A histidine sits in a loop of our target, with a proline close by on either side and strands running alongside. The protein is an AraC-type arabinose-binding/dimerisation domain-containing protein from Burkholderiaceae, and facing it is a helical minibinder of 79 residues. Nobody has measured binding here: every structure and every outcome is a computed prediction.

Here is the target: MAMPRATQGELIDVRPLGDALPGSKSVTVMRSDHLEVVRLVLPAGKHIPEHSAPGEITVQCLEGVVKFGTGTATRLMRSGDMLFLLAGEPHWLEAVENTSVLVTLYLPHGR

And here is the starting binder: PLTIEEVHDIMKRAARGQADPEKIRAIKNEIRSLFRQGMTPALVLFHLFFMVIDADPGDDNDFEEMYKILKRLVKEVAQ

Predicted structure:
């Protein structure tokens, strides 16, 4: 499961995968005591059922189109859109197109 | 130690009513190991569920049931 992860101060390339997106898998880009950043790859049509995260998250759409649902609204996210959620907020995702998103998880008490 | 593919296969069979009790006990042992590493129940659930999602090609019906079962197993071990 573990992929090579950036060390502090190293550049991380989070540009869209473009033509490489089909067939790509999700990868943890960096991990520290309090932060984890993941590129999440969702093939068109993939549905992630309602769940919650153990800490605050940001979700940034890097490429593609994804529906992001919360208890209050459904948002259509495109490249460049970003949102955040507090810990424990239920949400779901559904990729309309092949999509990658950058998810940052903050763990206030560490891992 | 269970691989990502093994966890996914076990959970998919469980979601389809074909759970193997021995394999479910193995999942619980993995959960206990993660707790011993200091992970909270919420983090363990989040971690295991996203491993399963990444391995699965997109069967929506199985995902909801797999999440419910994983959540139950994490809660059982936490008690």
């Amino acid at each position: 499961m573990a992929m090579p992860r950036a060390t502090q101060g190293e550049l991380i390339d989070v540009r869209p995968l473009g033509d490489a997106l089909p067939g790509s898998k999700s990868v943890t880009v960096m991990r520290s005591d309090h932060l984890e950043v993941v590129r999440l790859v969702l093939p068109a049509g993939k549905h992630i059922p309602e769940h919650s995260a153990p800490g605050e998250i940001t979700v940034q759409c890097l490429e593609g189109v994804v529906k992001f649902g919360t208890g209050t609204a459904t948002r259509l996210m495109r490249s460049g859109d970003m949102l955040f959620l507090l810990a424990g907020e239920p949400h779901w995702l559904e990729a309309v197109e092949n999509t990658s998103v950058l998810v940052t998880l903050y763990l206030p008490h560490g891992r | 130690p269970l691989t990502i593919e093994e966890v996914h296969d076990i959970m998919k069979r469980a979601a389809r009513g074909q759970a193997d009790p021995e394999k479910i006990r193995a999942i619980k042992n993995e959960i206990r190991s993660l707790f011993r590493q200091g992970m909270t129940p919420a983090l363990v659930l989040f971690h295991l569920f996203f491993m399963v999602i990444d391995a699965d090609p997109g069967d929506d019906n199985d995902f909801e049931e797999m999440y419910k079962i994983l959540k139950r197993l994490v809660k059982e071990v936490a008690q």

The binder meets the target through its third and fourth helices and the loop between them. We compare each variant with the baseline, meaning the best design so far, and every substitution is in the binder.

We begin with F46H, F49L and D60T. In helix 3, Phe46 rests on the target's Ala53, Pro54 and Leu105, and Phe49 on its Ile48 and Pro49; the loop residue Asp60 has no steady partner. The variant is predicted to bind less strongly than the baseline. It cannot be placed reliably on the target. Lost hydrophobic surface is a plausible cause, but we cannot separate the substitutions.

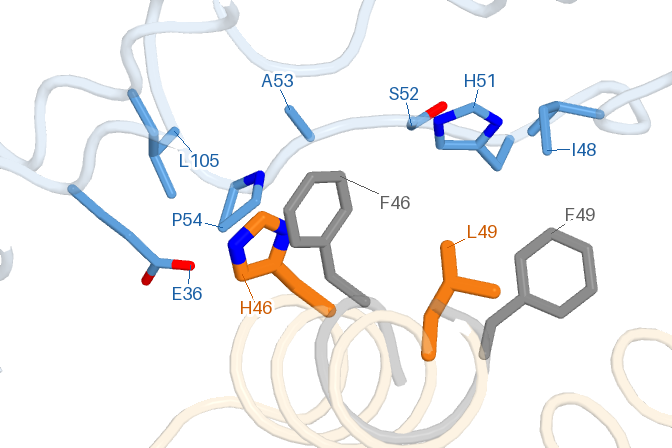
F46H and F49L near target Ile48, His51, Pro54 and Leu105, with old side chains gray, new ones orange and target residues blue. These views use one predicted model apiece and draw its polar contacts as dashes; the text goes by what most predictions agree on, which may be fewer bonds.

F50D replaces a helix 3 ring that lies against target Leu40 and His51, our loop histidine. The expected effect on affinity is severely detrimental. The resulting geometry is uncertain, but burying a carboxylate in place of a nonpolar ring is probably costly.

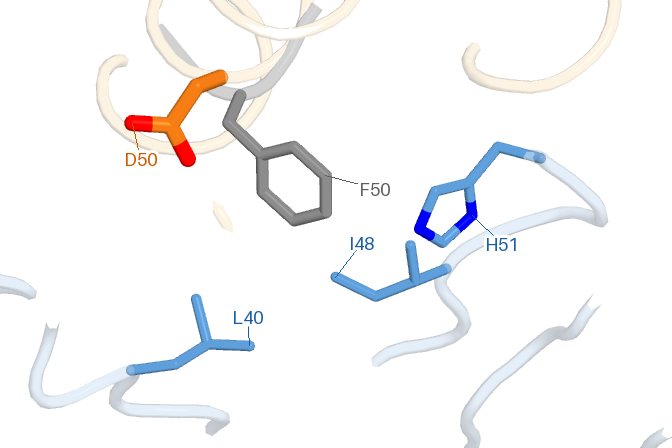
F50D laid onto the baseline's pose, beside target Leu40, Ile48 and His51.

Now take A42F, D54Q and Y67S. In helix 3, Ala42 grazes target Pro54 and Asp54 hydrogen-bonds to the backbone of target Ser26; in helix 4, Tyr67 leans on target His51. If these substitutions are introduced, binding is predicted to weaken. No dependable arrangement emerges, so crowding, a lost hydrogen bond and a missing ring all remain candidates.

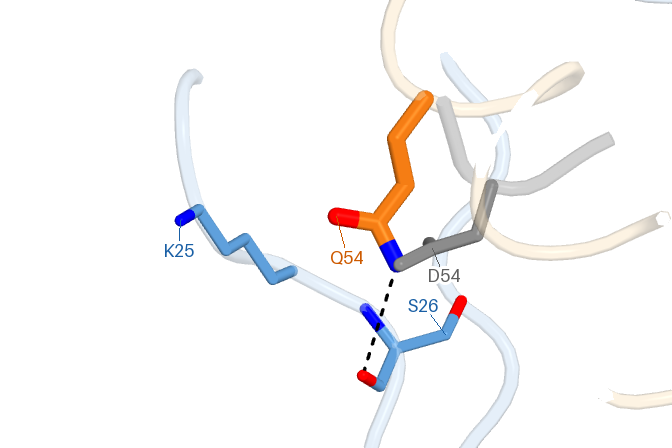
D54Q beside target Lys25 and Ser26.

D54L, D60Y and E64F replace Asp54 at target Ser26, the unpartnered Asp60, and Glu64, which reaches from helix 4 to target Pro49. Given these, the binder is expected to bind worse. Its placement is unclear, and we cannot tell which substitution is responsible.

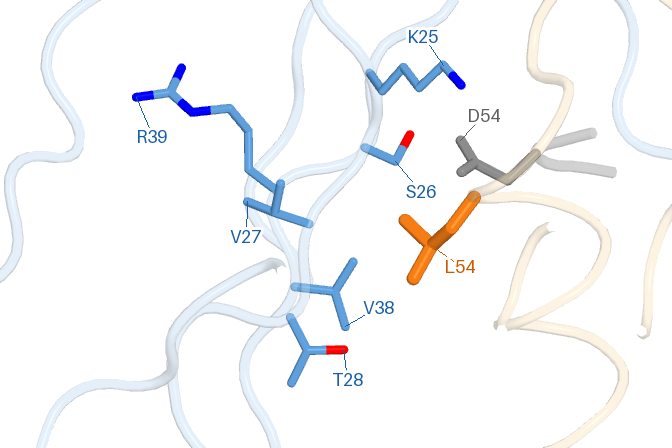
D54L with target Ser26, Thr28 and Val38.

I53D alters a helix 3 residue whose side chain meets target Ile48 and whose backbone hydrogen-bonds to target Lys46. Modelled binding moves downward. We have no trustworthy view of the new contacts, but aspartate presumably makes a poor neighbor for isoleucine, even with a lysine nearby.

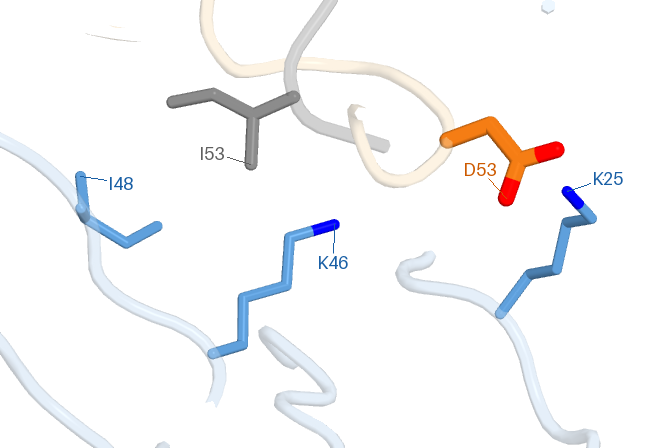
I53D laid onto the baseline's pose, near target Lys25, Lys46 and Ile48.

L43V, F49L and M51Q all fall in helix 3. Leu43 contacts the target's Pro54, Leu107 and Arg111, Phe49 covers its Ile48 and Pro49, and Met51 has no lasting contact. Predicted affinity goes down. The complex is poorly defined; the smaller side chains at 43 and 49 may fall short of their partners, though neither is tested alone.

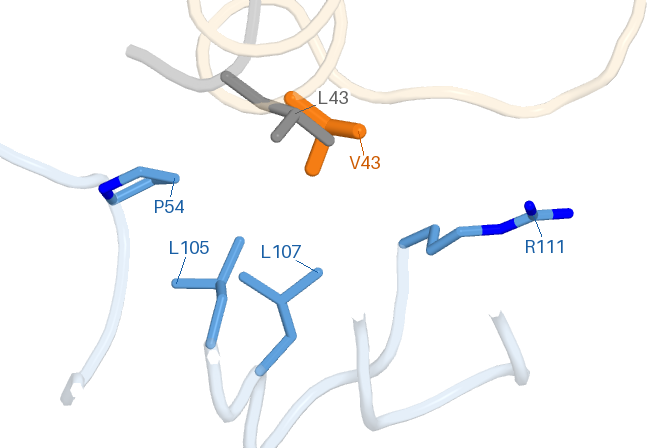
L43V among target Pro54, Leu105, Leu107 and Arg111.

What about M51E alone, at that position with no lasting target contact? This variant is computed to bind less strongly than the baseline. It has no reliable placement, and the contacts do not explain the loss.

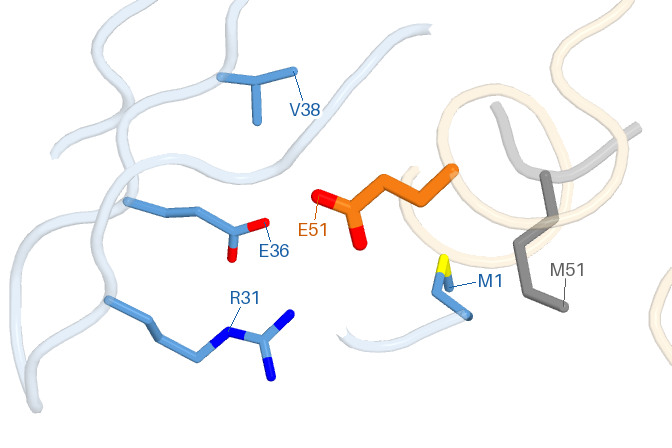
M51E laid onto the baseline's pose, near target Arg31, Glu36 and Val38.

Still working from the starting design, we make F46W, D54I and D56S. Phe46 lies on target Ala53, Pro54 and Leu105, Asp54 bonds to target Ser26, and the backbone of the loop's Asp56 bonds to target Lys46. The predicted effect on affinity is strongly beneficial, and all three enter the baseline.

Trp46 keeps the old ring's partners and adds target His51, Ser52 and Val103. Ile54 rests on target Ser26 without the hydrogen bond, Ser56 hydrogen-bonds to target Lys46, and binder Phe63 picks up target Ile48. The larger indole may fill the space between loop and strand more completely, but the credit belongs to the set.

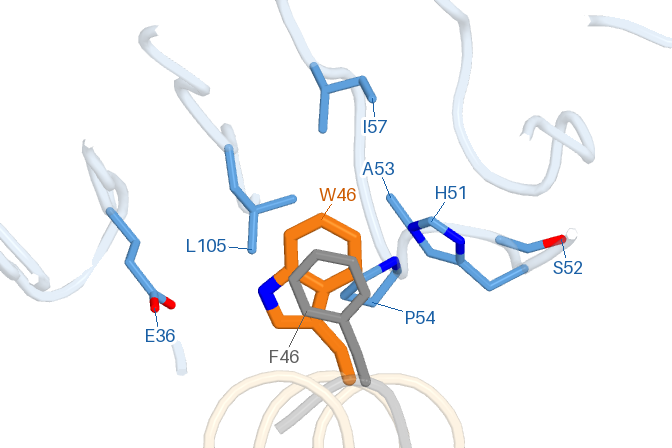
F46W with target His51, Ser52, Ala53, Pro54 and Leu105.

F63L changes that helix 4 phenylalanine, which now spans target Lys46, Ile48 and Pro49. With this substitution, binding is predicted to improve, so we carry it forward. Leu63 touches only target Pro49. Notice that less contact can go with a better prediction: perhaps leucine fits more comfortably, though the contacts alone don't show why.

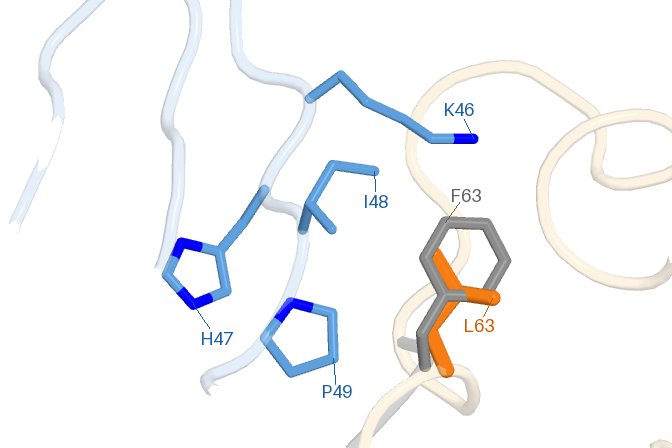
F63L beside target Lys46, His47, Ile48 and Pro49.

Next door, E64L replaces the glutamate lying against target Pro49. The binder is expected to bind no differently, and Glu64 stays. Leucine meets the same proline, while binder Ser56 gains a backbone hydrogen bond to target Lys46. Glutamate's methylene groups may already supply what this contact needs.

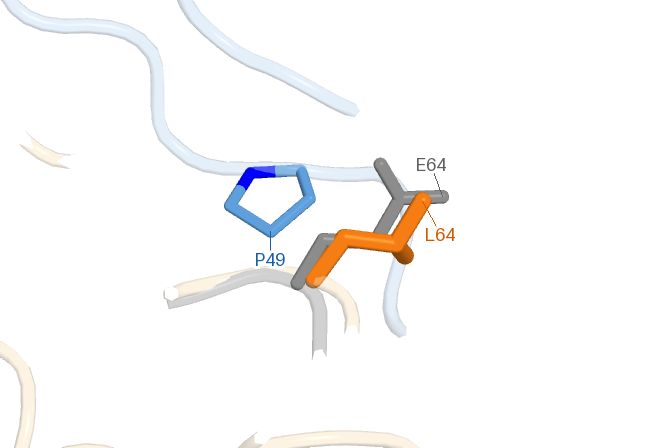
E64L next to target Pro49.

L43F puts a ring where leucine meets target Pro54, Leu107 and Arg111. Relative to the baseline, modelled binding moves downward. Phenylalanine retains those neighbors and even reaches target Leu105, so the trouble may be its bulk or flat shape.

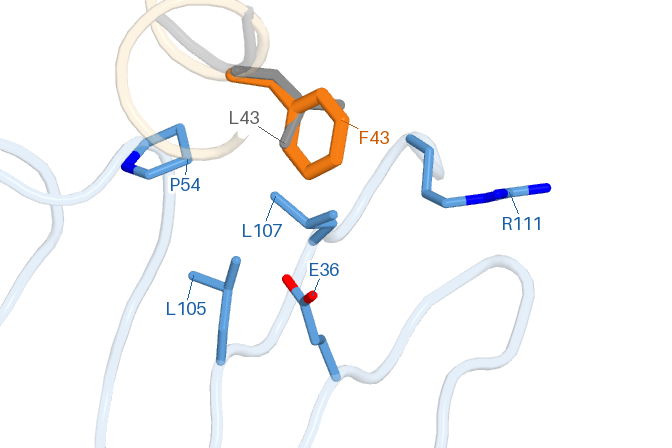
L43F among target Pro54, Leu105, Leu107 and Arg111.

Y67A swaps the tyrosine on target His51 for alanine. Predicted affinity goes down sharply. Ala67 only brushes target Pro49, and binder Ser56 loses its hydrogen bond to target Lys46. I would infer that tyrosine against histidine helps steady this side of the interface.

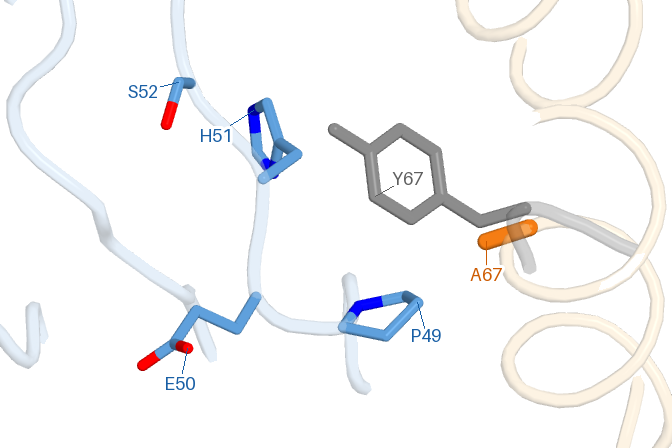
Y67A with target Pro49, Glu50, His51 and Ser52.

I69V shortens a helix 4 side chain that has no regular contact with the target. The variant is predicted to bind about as strongly as the baseline, which keeps Ile69. Valine makes no steady contact either, so the missing methyl group probably matters little.

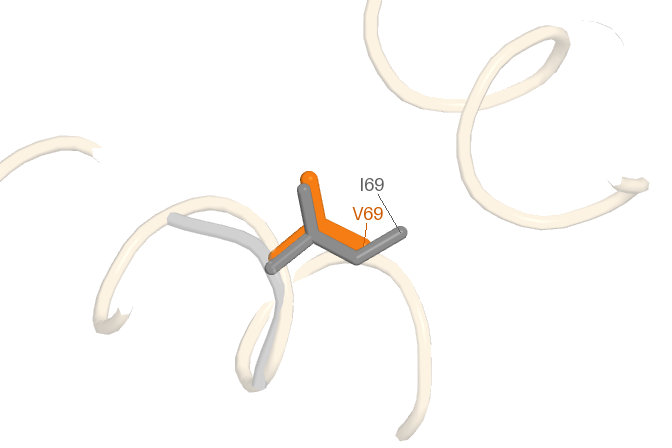
I69V, with no target residue close enough to draw.

F50M returns us to Phe50, which in the current baseline sits against target Val38. The computed effect on affinity is beneficial, and Met50 joins the baseline. It keeps the valine contact, while binder Trp46 gains a hydrogen bond to target Glu36 and binder Phe49 lets go of target Ile48. Methionine is nonpolar, unlike the aspartate we saw here, and its flexibility may let its neighbors settle better than a rigid ring does.

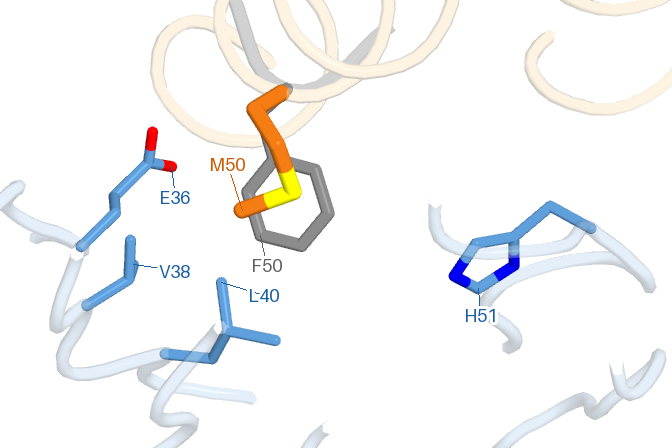
F50M with target Glu36, Val38, Leu40 and His51.

Y67D offers an acid in place of the tyrosine on target His51. If we introduce it, binding is expected to weaken. Asp67 merely skims target Glu50. As with alanine, the likely cost is the lost packing on the histidine, and neighboring negative charges may not help.

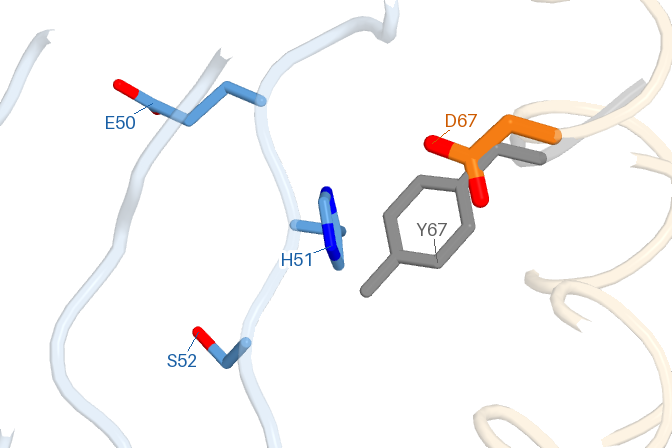
Y67D near target Glu50, His51 and Ser52.

W46D replaces the indole that bonds to the target's Glu36 and lies along its His51, Ser52, Ala53, Pro54 and Leu105. Given this substitution, the binder is predicted to bind far worse. Asp46 retains only target Pro54, the binder shifts, and its Ala42 comes away from that proline. A short acid presumably cannot fill the space and may repel the target's glutamate.

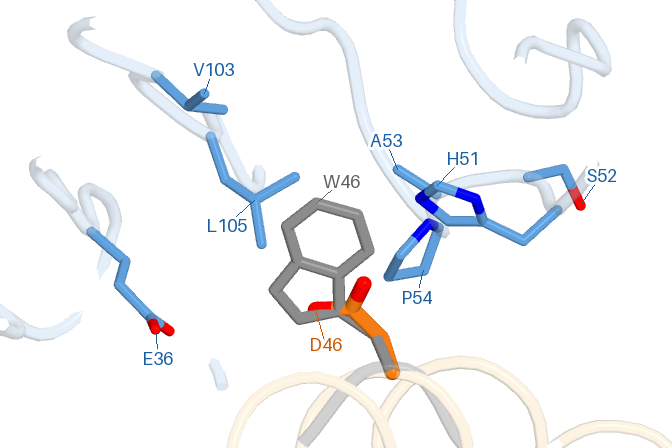
W46D with target Glu36, His51, Pro54 and Leu105.

The best design overall therefore carries F46W, F50M, D54I, D56S and F63L. Its interface is modelled with confidence, and its predicted binding is far better than that of the start.

Its sequence is: PLTIEEVHDIMKRAARGQADPEKIRAIKNEIRSLFRQGMTPALVLWHLFMMVIIASPGDDNDLEEMYKILKRLVKEVAQ

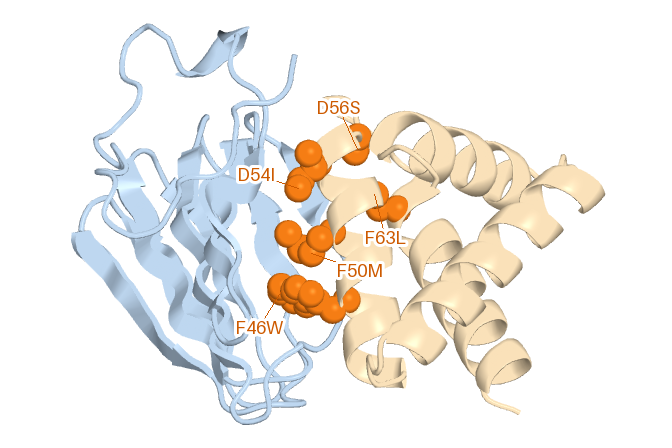
The whole final complex, with the target pale blue, the binder pale orange and the side chains that differ from the start as orange spheres.

So what does this target want? The predictions favor large aromatics around its histidine loop: tryptophan at binder position 46, covering target His51 through Pro54 and bonding to Glu36, and tyrosine at 67 against the same histidine. Along helix 3 they favor nonpolar support, with leucine at 43, methionine at 50 and isoleucine at 53. Beside target Pro49, leucine is preferred to phenylalanine at 63, while 64 accepts glutamate or leucine. The binder's Phe49, Ile54 and Ser56 belong to the favored interface too, though the evidence for them comes only from combined substitutions.

The predictions argue against aspartate at binder positions 46, 50, 53 and 67, glutamate at 51, and trimming away the ring at 67. They also discourage bulk for its own sake: at both 43 and 63, phenylalanine touches more of the target, yet leucine gives the better predicted binding.